Mutations in a minibinder against a Pseudomonas Cro/CI family regulator

The target was a Cro/CI family transcriptional regulator from Pseudomonas.

Target sequence: MISENCGVADSIRLPLDEFARGRQDAAAKDLGVRQAAISKALRVGRTIFVTRHADGSCSAFEERPFPSQRVGGAA

Starting minibinder, 77 residues: DNNYIIFERFRIDDGKIIRDKLTIDKKNKTARIKRFMEKDGRKSILETYFHYDKIAEGMYPEYAKEMFSWFDDFFDQ

Predicted complex (target, then binder):
Amino acid sequence: MISENCGVADSIRLPLDEFARGRQDAAAKDLGVRQAAISKALRVGRTIFVTRHADGSCSAFEERPFPSQRVGGAA
Amino acid sequence: DNNYIIFERFRIDDGKIIRDKLTIDKKNKTARIKRFMEKDGRKSILETYFHYDKIAEGMYPEYAKEMFSWFDDFFDQ
Repeated sequence: MISENCGVADSIRLPLDEFARGRQDAAAKDLGVRQAAISKALRVGRTIFVTRHADGSCSAFEERPFPSQRVGGAA
Repeated sequence: DNNYIIFERFRIDDGKIIRDKLTIDKKNKTARIKRFMEKDGRKSILETYFHYDKIAEGMYPEYAKEMFSWFDDFFDQ
């Protein structure tokens, strides 16, 4: 069975650490955030995926459980 | 709209257009924040997806503020 990946690159999702490797400032510009936000996300080990779309725009996505239940009091 | 609650906010910050949309799906107990940004002809989208256990019917605005706060801490620092 031969690889079928020809012509599949309409949008490709990369982990943030791969997307930003060696290019944190450019990655920050691509995502519309500060480079410090990229650096911090990588240092704390957040799981963020980046997609480069065919029109040149970039999307970043992270899924998280919402922390608990209490609103209004301390939080 | 019995199952969906939407909160939006908009700002322009140093030439960057920022539009946020939080959509809460009450039936599936999920919430999604999408931030659309544009500056200098460059467009980007940041997205966070939450699963939650339950929110009392009167508490959705308070929880929306917390979800936005989490999102702001995540991508705007």

All structures and binding effects described here were computed rather than measured, so however plausible, they remain predictions.

The first mutant carried W70E, and its predicted affinity increased greatly over the starting design, which served as the initial reference. In the binder's helix, W70 had rested against target R64 and P67. The glutamate instead formed a salt bridge with R64, lay against target F66 and hydrogen bonded to the backbone of target S68. Elsewhere, binder H51 gained a backbone hydrogen bond with target R64, and binder D73 a salt bridge with target K40. Binder F74 traded its hydrogen bond to target R46 and its contact with E62 for contact with A41, while binder K43 lost its backbone bond to target C58. An acid probably suited this spot because it complemented the arginine's charge and could accept a hydrogen bond from the nearby loop. This mutant became the reference.

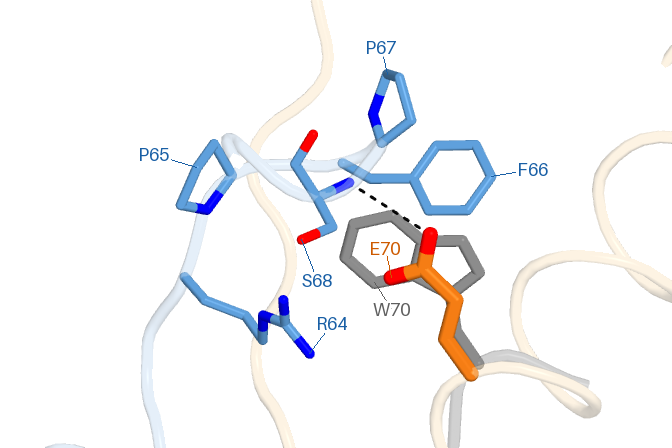
W70E beside target R64, F66, P67 and S68, with the old side chain in gray, the new one in orange and target residues in blue. Each close-up shows one of several predicted models, with close polar atoms joined by dashes; the text follows the consensus of the predictions, so the two can differ.

With M37V+F50I, computed binding went down. On binder strand 3, M37 had covered target G32, which the shorter valine hardly reached. On strand 4, which paired backbone to backbone with a target strand, F50 had lain against both target R64 and F66, and isoleucine kept only F66. Each mutation gave up some packing, so the decline could not be assigned to either alone.

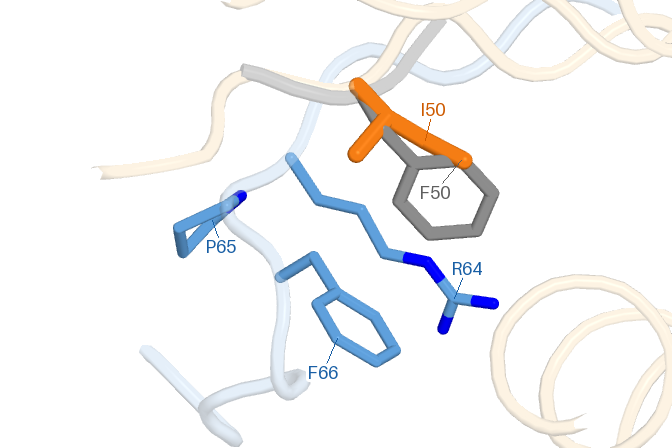
F50I with target R64, P65 and F66.

Y63M also had a negative predicted effect. This position in the binder's helix touched target F66 with either side chain, but the salt bridge between binder D73 and target K40 disappeared. A flat aromatic ring may have supported F66 better than a flexible methionine did, although the local contacts showed no clear difference.

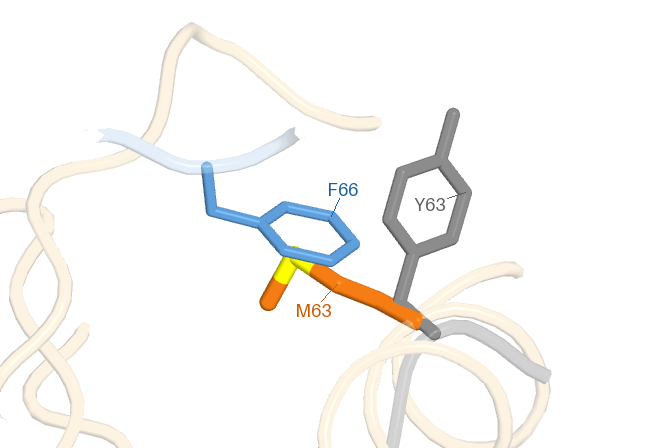
Y63M next to target F66.

Predicted affinity decreased with T48S. On binder strand 4, T48 had only grazed target E62 and R64, and serine grazed E62 alone. Binder D73 again lost its salt bridge to target K40. Such faint local contacts explained little. One possibility is that threonine, which branches at its beta carbon and favors extended backbones, held the pairing strand in shape better than serine.

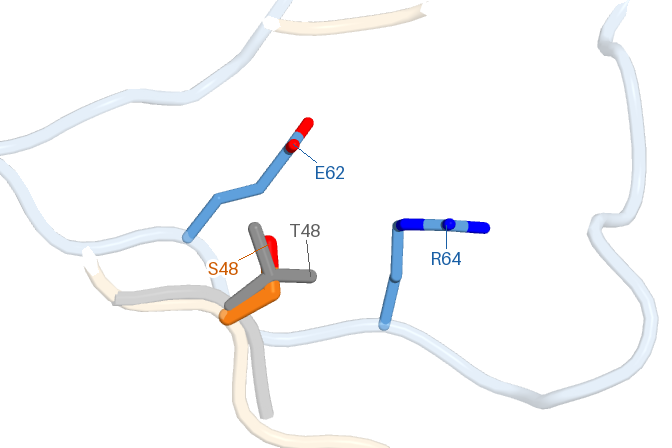
T48S with target E62 and R64.

F50R sent computed binding sharply down. Where the binder's phenylalanine had fitted against target R64 and F66, arginine touched R64 but not F66, and set its own positive charge close to that of R64. The neighboring binder residue, H51, lost its hydrogen bond and packing with target E63 as well as its backbone bond to R64. Charge repulsion and the missing ring probably combined to loosen this end of the strand pairing.

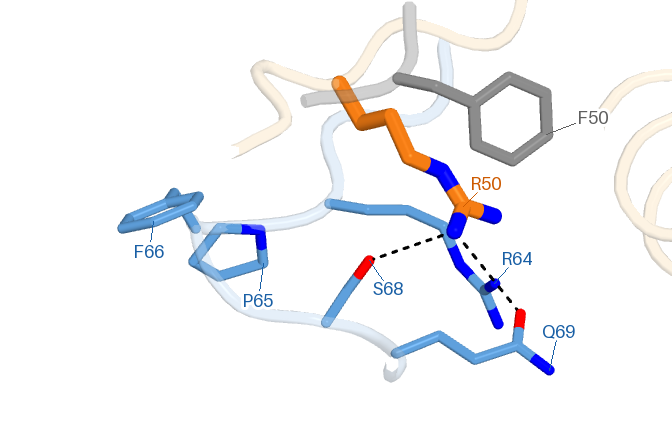
F50R among target R64, P65, F66, S68 and Q69.

For R42I+K43A, the predicted effect was negative, and the binder was modelled in a different pose. In the reference, R42 at the beginning of binder strand 4 formed a salt bridge with target D30, while K43 brushed target D30, S57 and C58. In the mutant, I42 lay against target E63, and A43 touched target F66 and made a backbone hydrogen bond with R64. These binder residues had thus moved to the other end of the target strand. The salt bridge may have helped set the original alignment, but neither mutation was tested alone.

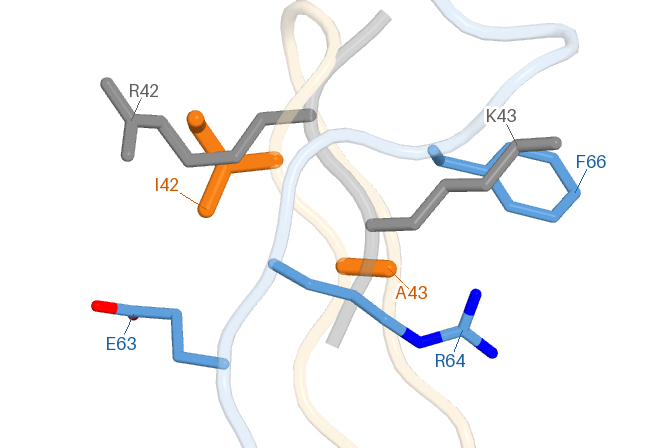
R42I+K43A near target E63, R64 and F66, with the old binder superimposed on the new pose.

S44L+L46D produced a large decrease in predicted affinity. Both positions on binder strand 4 had been in contact with target L31, and S44 had also hydrogen bonded to its backbone. The mutant could not be placed reliably on the target, so there were no new contacts to interpret. On chemical grounds, a leucine side chain could not replace the serine's hydrogen bond, and aspartate would have brought a charge to a hydrophobic patch. Either or both could have been responsible.

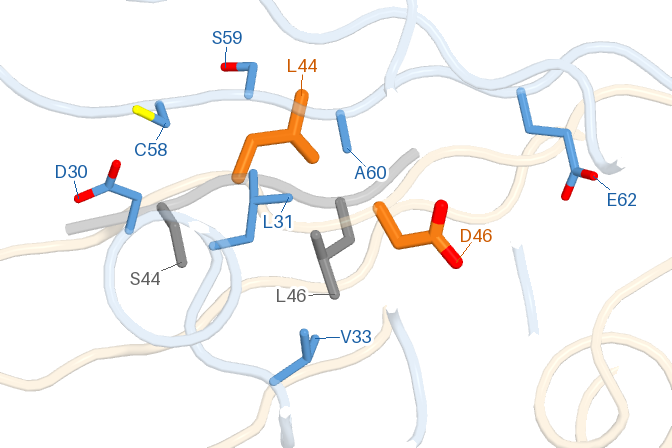
S44L+L46D superimposed on the earlier design's pose, near target D30, L31, V33, C58 and A60.

Computed binding also went far down with L46V alone. The binder's leucine had reached across to pack against target L31, whereas valine made only glancing contact with target L31 and A60. Valine is hydrophobic and well suited to strands, but it is a carbon shorter. The likely lesson was that nonpolar character at this position helped only if the side chain was long enough to meet the target.

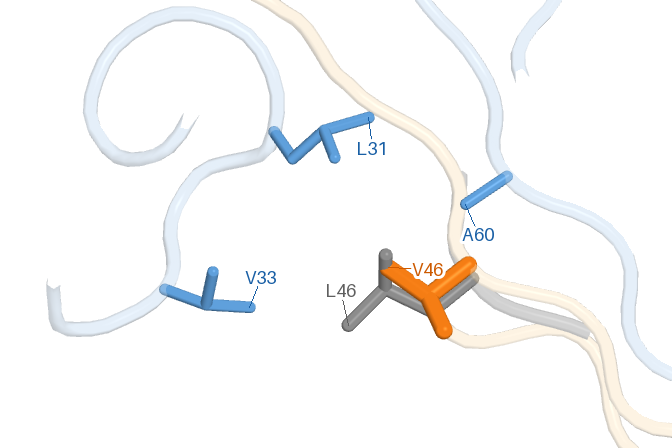
L46V with target L31, V33 and A60.

The mutant M37F+F74L lowered predicted affinity. Binder F37 still covered target G32, and L74 in the binder's helix kept the contacts with target R46 and I48 but no longer reached A41. Elsewhere, binder K16 lost its hydrogen bond to the backbone of target G32, binder R42 its salt bridge with target D30, and binder I45 its contact with target S59. The bulky ring at position 37 may have disturbed its surroundings, though its effect could not be separated from that of F74L.

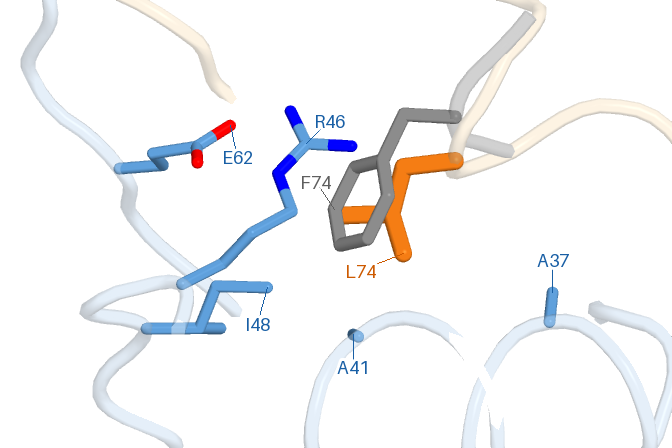
F74L with target A37, A41, R46, I48 and E62.

The predicted effect of L46R+E66G was strongly negative. Arginine at binder position 46 gave up the packing against target L31 and merely skimmed target A60. In the binder's helix, glycine retained little of the contact that E66 had made with target F66. The hydrogen bonds from binder K16 and S44 to the target backbone also vanished, as did the contact of binder Y52 with target F66. A charged group was plausibly a poor partner for L31, and glycine tends to destabilize helices, so both mutations may have contributed.

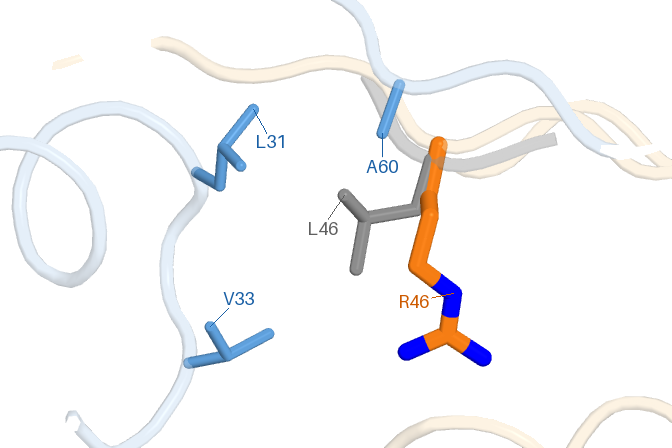
L46R with target L31, V33 and A60.

Q77N left computed binding essentially unchanged. The binder's C-terminal glutamine had lightly touched target R34, and asparagine was similarly peripheral to target R34 and A37. Exchanging one amide for another at a loosely engaged position apparently mattered little. Q77 was retained, and the reference still carried only W70E.

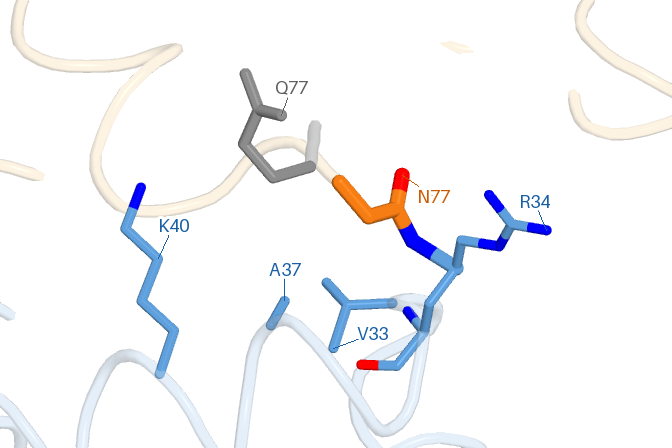
Q77N near target V33, R34, A37 and K40.

With F74T, predicted affinity increased. In the binder's helix, F74 had spread over target A41, R46 and I48, while threonine packed against R46 alone. However, binder E70 gained a further hydrogen bond to target S68, and binder Q77 settled against target A36 and A37. A small polar residue may have suited the charged surroundings and let the helix seat more favorably, outweighing the lost packing. F74T joined W70E in the reference.

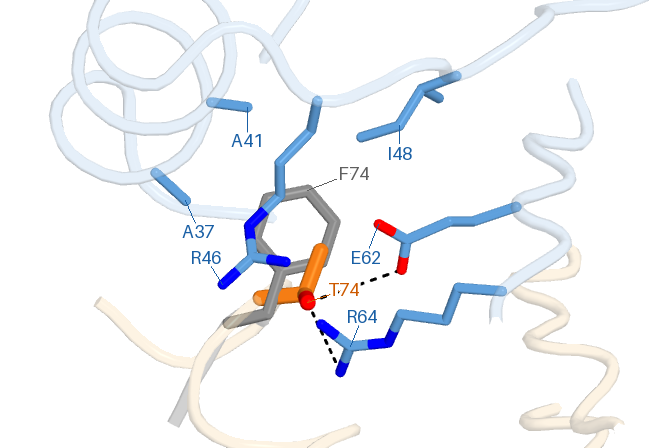
F74T with target A37, A41, R46, I48, E62 and R64.

S44V brought computed binding down from this new reference. Valine preserved the packing against target L31 but had no hydroxyl to bond to its backbone, and binder K16 lost its hydrogen bond to target G32 too. Binder T48 gained a hydrogen bond to target E62 and contact with R64, and binder T74 gained contact with E62, yet these did not compensate. The result suggested that polar bonds to this stretch of target backbone were worth more than a more hydrophobic side chain.

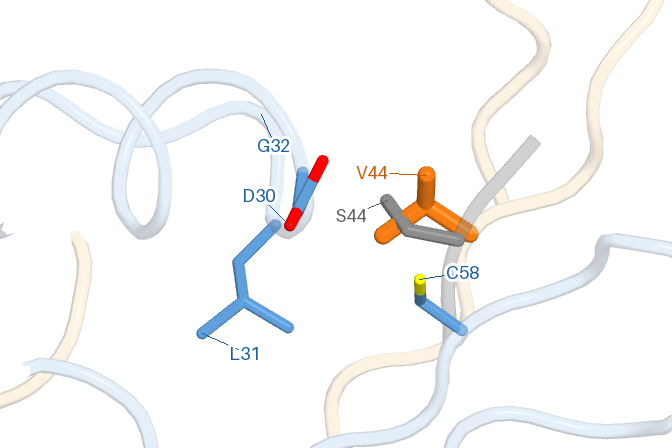
S44V with target D30, L31, G32 and C58.

Predicted affinity decreased steeply with T74R. The binder's threonine had simply rested against target R46. Arginine made a salt bridge with target E62 and a backbone hydrogen bond with R46, and it packed against target R46 and R64, but this put its charge close to both arginines. Binder D73 lost its salt bridges with target K40 and R46, and binder Q77 left target A36, while binder T48 gained contact with R64. Repulsion and the broken salt bridges probably cost more than the new contacts returned.

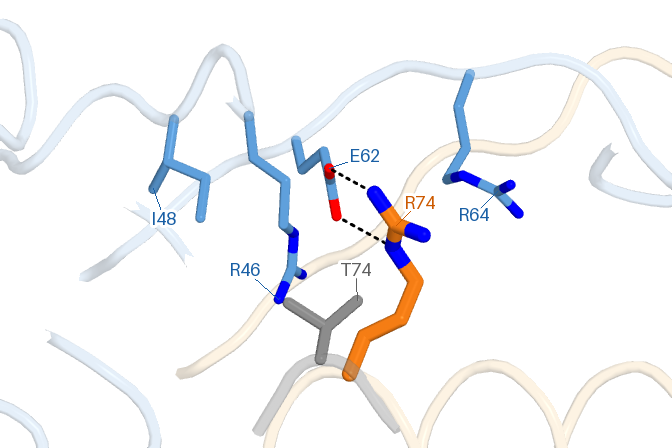
T74R among target R46, I48, E62 and R64.

M37I+Y49V had a positive predicted effect. Binder I37 covered target G32 as methionine had. On binder strand 4, V49 preserved the tyrosine's packing against target F61 and E63 and its backbone hydrogen bonds with E62 and R64. What was new was a hydrogen bond from binder T48 to target E62. Both incoming residues were beta-branched and may have steadied their strands, but the contacts changed little, and neither mutation could be credited alone. Both were carried into the reference.

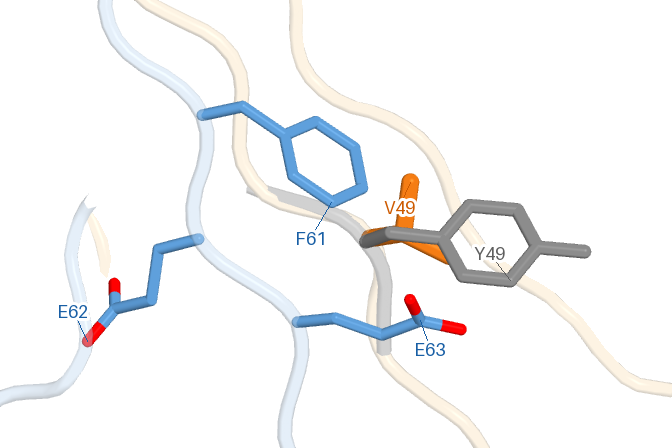
Y49V with target F61, E62 and E63.

M67F made no appreciable difference to predicted affinity. Methionine and phenylalanine each reached from the binder's helix to target F66, and binder T48 picked up some packing against target E62. The position seemed to accept either large hydrophobic side chain, and the reference kept M67.

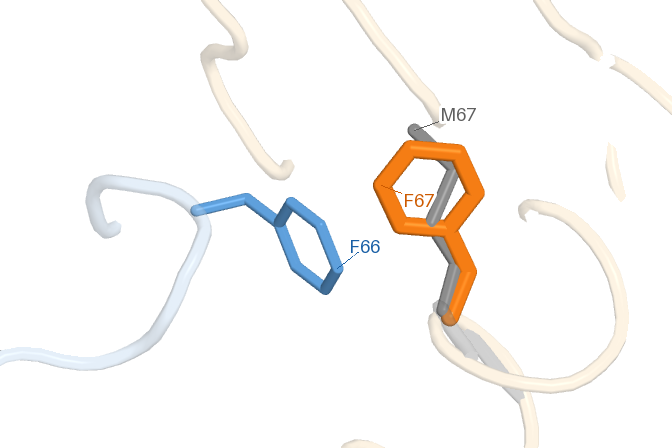
M67F next to target F66.

With T48S+H51N, computed binding went down by a wide margin. On binder strand 4, serine lost the threonine's hydrogen bond to target E62. Asparagine kept the histidine's hydrogen bond to target E63 and the backbone bonds with R64 and F66, but no longer packed against E63. Binder L46 also lost contact with target V33, and binder E70 its backbone hydrogen bond with target R64, although binder T74 gained a hydrogen bond to E62. T48S had been unfavorable by itself in an earlier reference and probably contributed here, while the share due to H51N remained unknown.

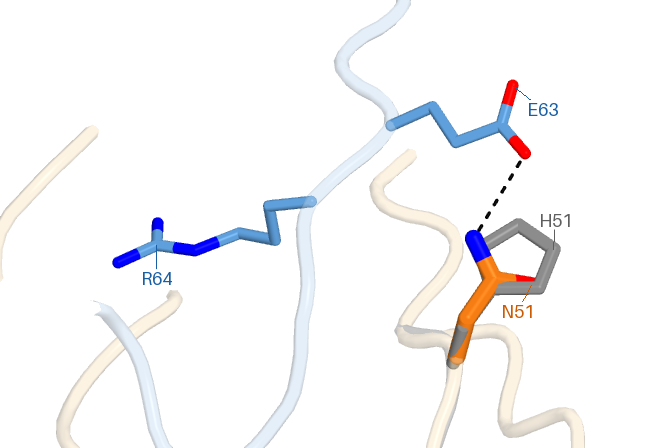
H51N with target E63 and R64.

The best design overall was therefore M37I+Y49V+W70E+F74T, with a confidently modelled interface and a predicted affinity far above that of the starting design.

Its sequence: DNNYIIFERFRIDDGKIIRDKLTIDKKNKTARIKRFIEKDGRKSILETVFHYDKIAEGMYPEYAKEMFSEFDDTFDQ

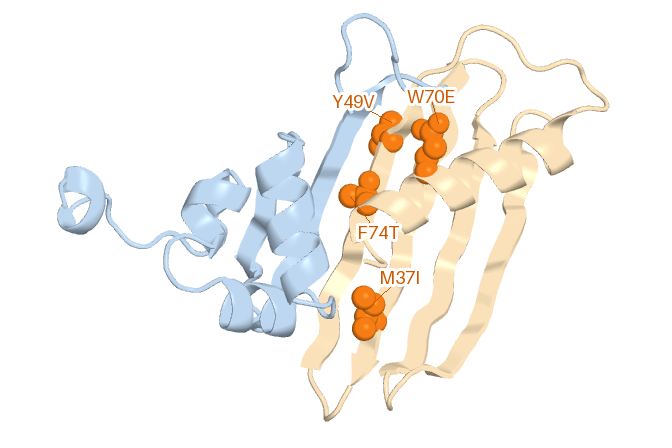
The whole final complex, with the target in pale blue, the binder in pale orange and the side chains of M37I+Y49V+W70E+F74T as orange spheres.

Taken together, the predictions favored a binder whose strand, through positions 45, 47, 49 and 51, paired with the target backbone from C58 to F66. On that strand they favored a hydrogen-bonding serine at 44, a leucine at 46 long enough to reach target L31 and V33, and threonine at 48. Valine at 49 did well in combination with isoleucine at 37. Target F66 was best surrounded by binder F50, Y52, Y63, E66 and M67, with aromatic rings preferred at 50 and 63 and either methionine or phenylalanine accepted at 67. Facing the target's basic K40, R46 and R64, the best helix offered acids at 70 and 73 and a small polar threonine at 74.

The changes to avoid, by these predictions, were a positive charge at binder position 50 or 74, a shorter or charged side chain at 46, loss of the hydroxyl at 44, and serine at 48. Replacing binder R42 and K43 together with nonpolar residues was also unfavorable and altered the modelled pose.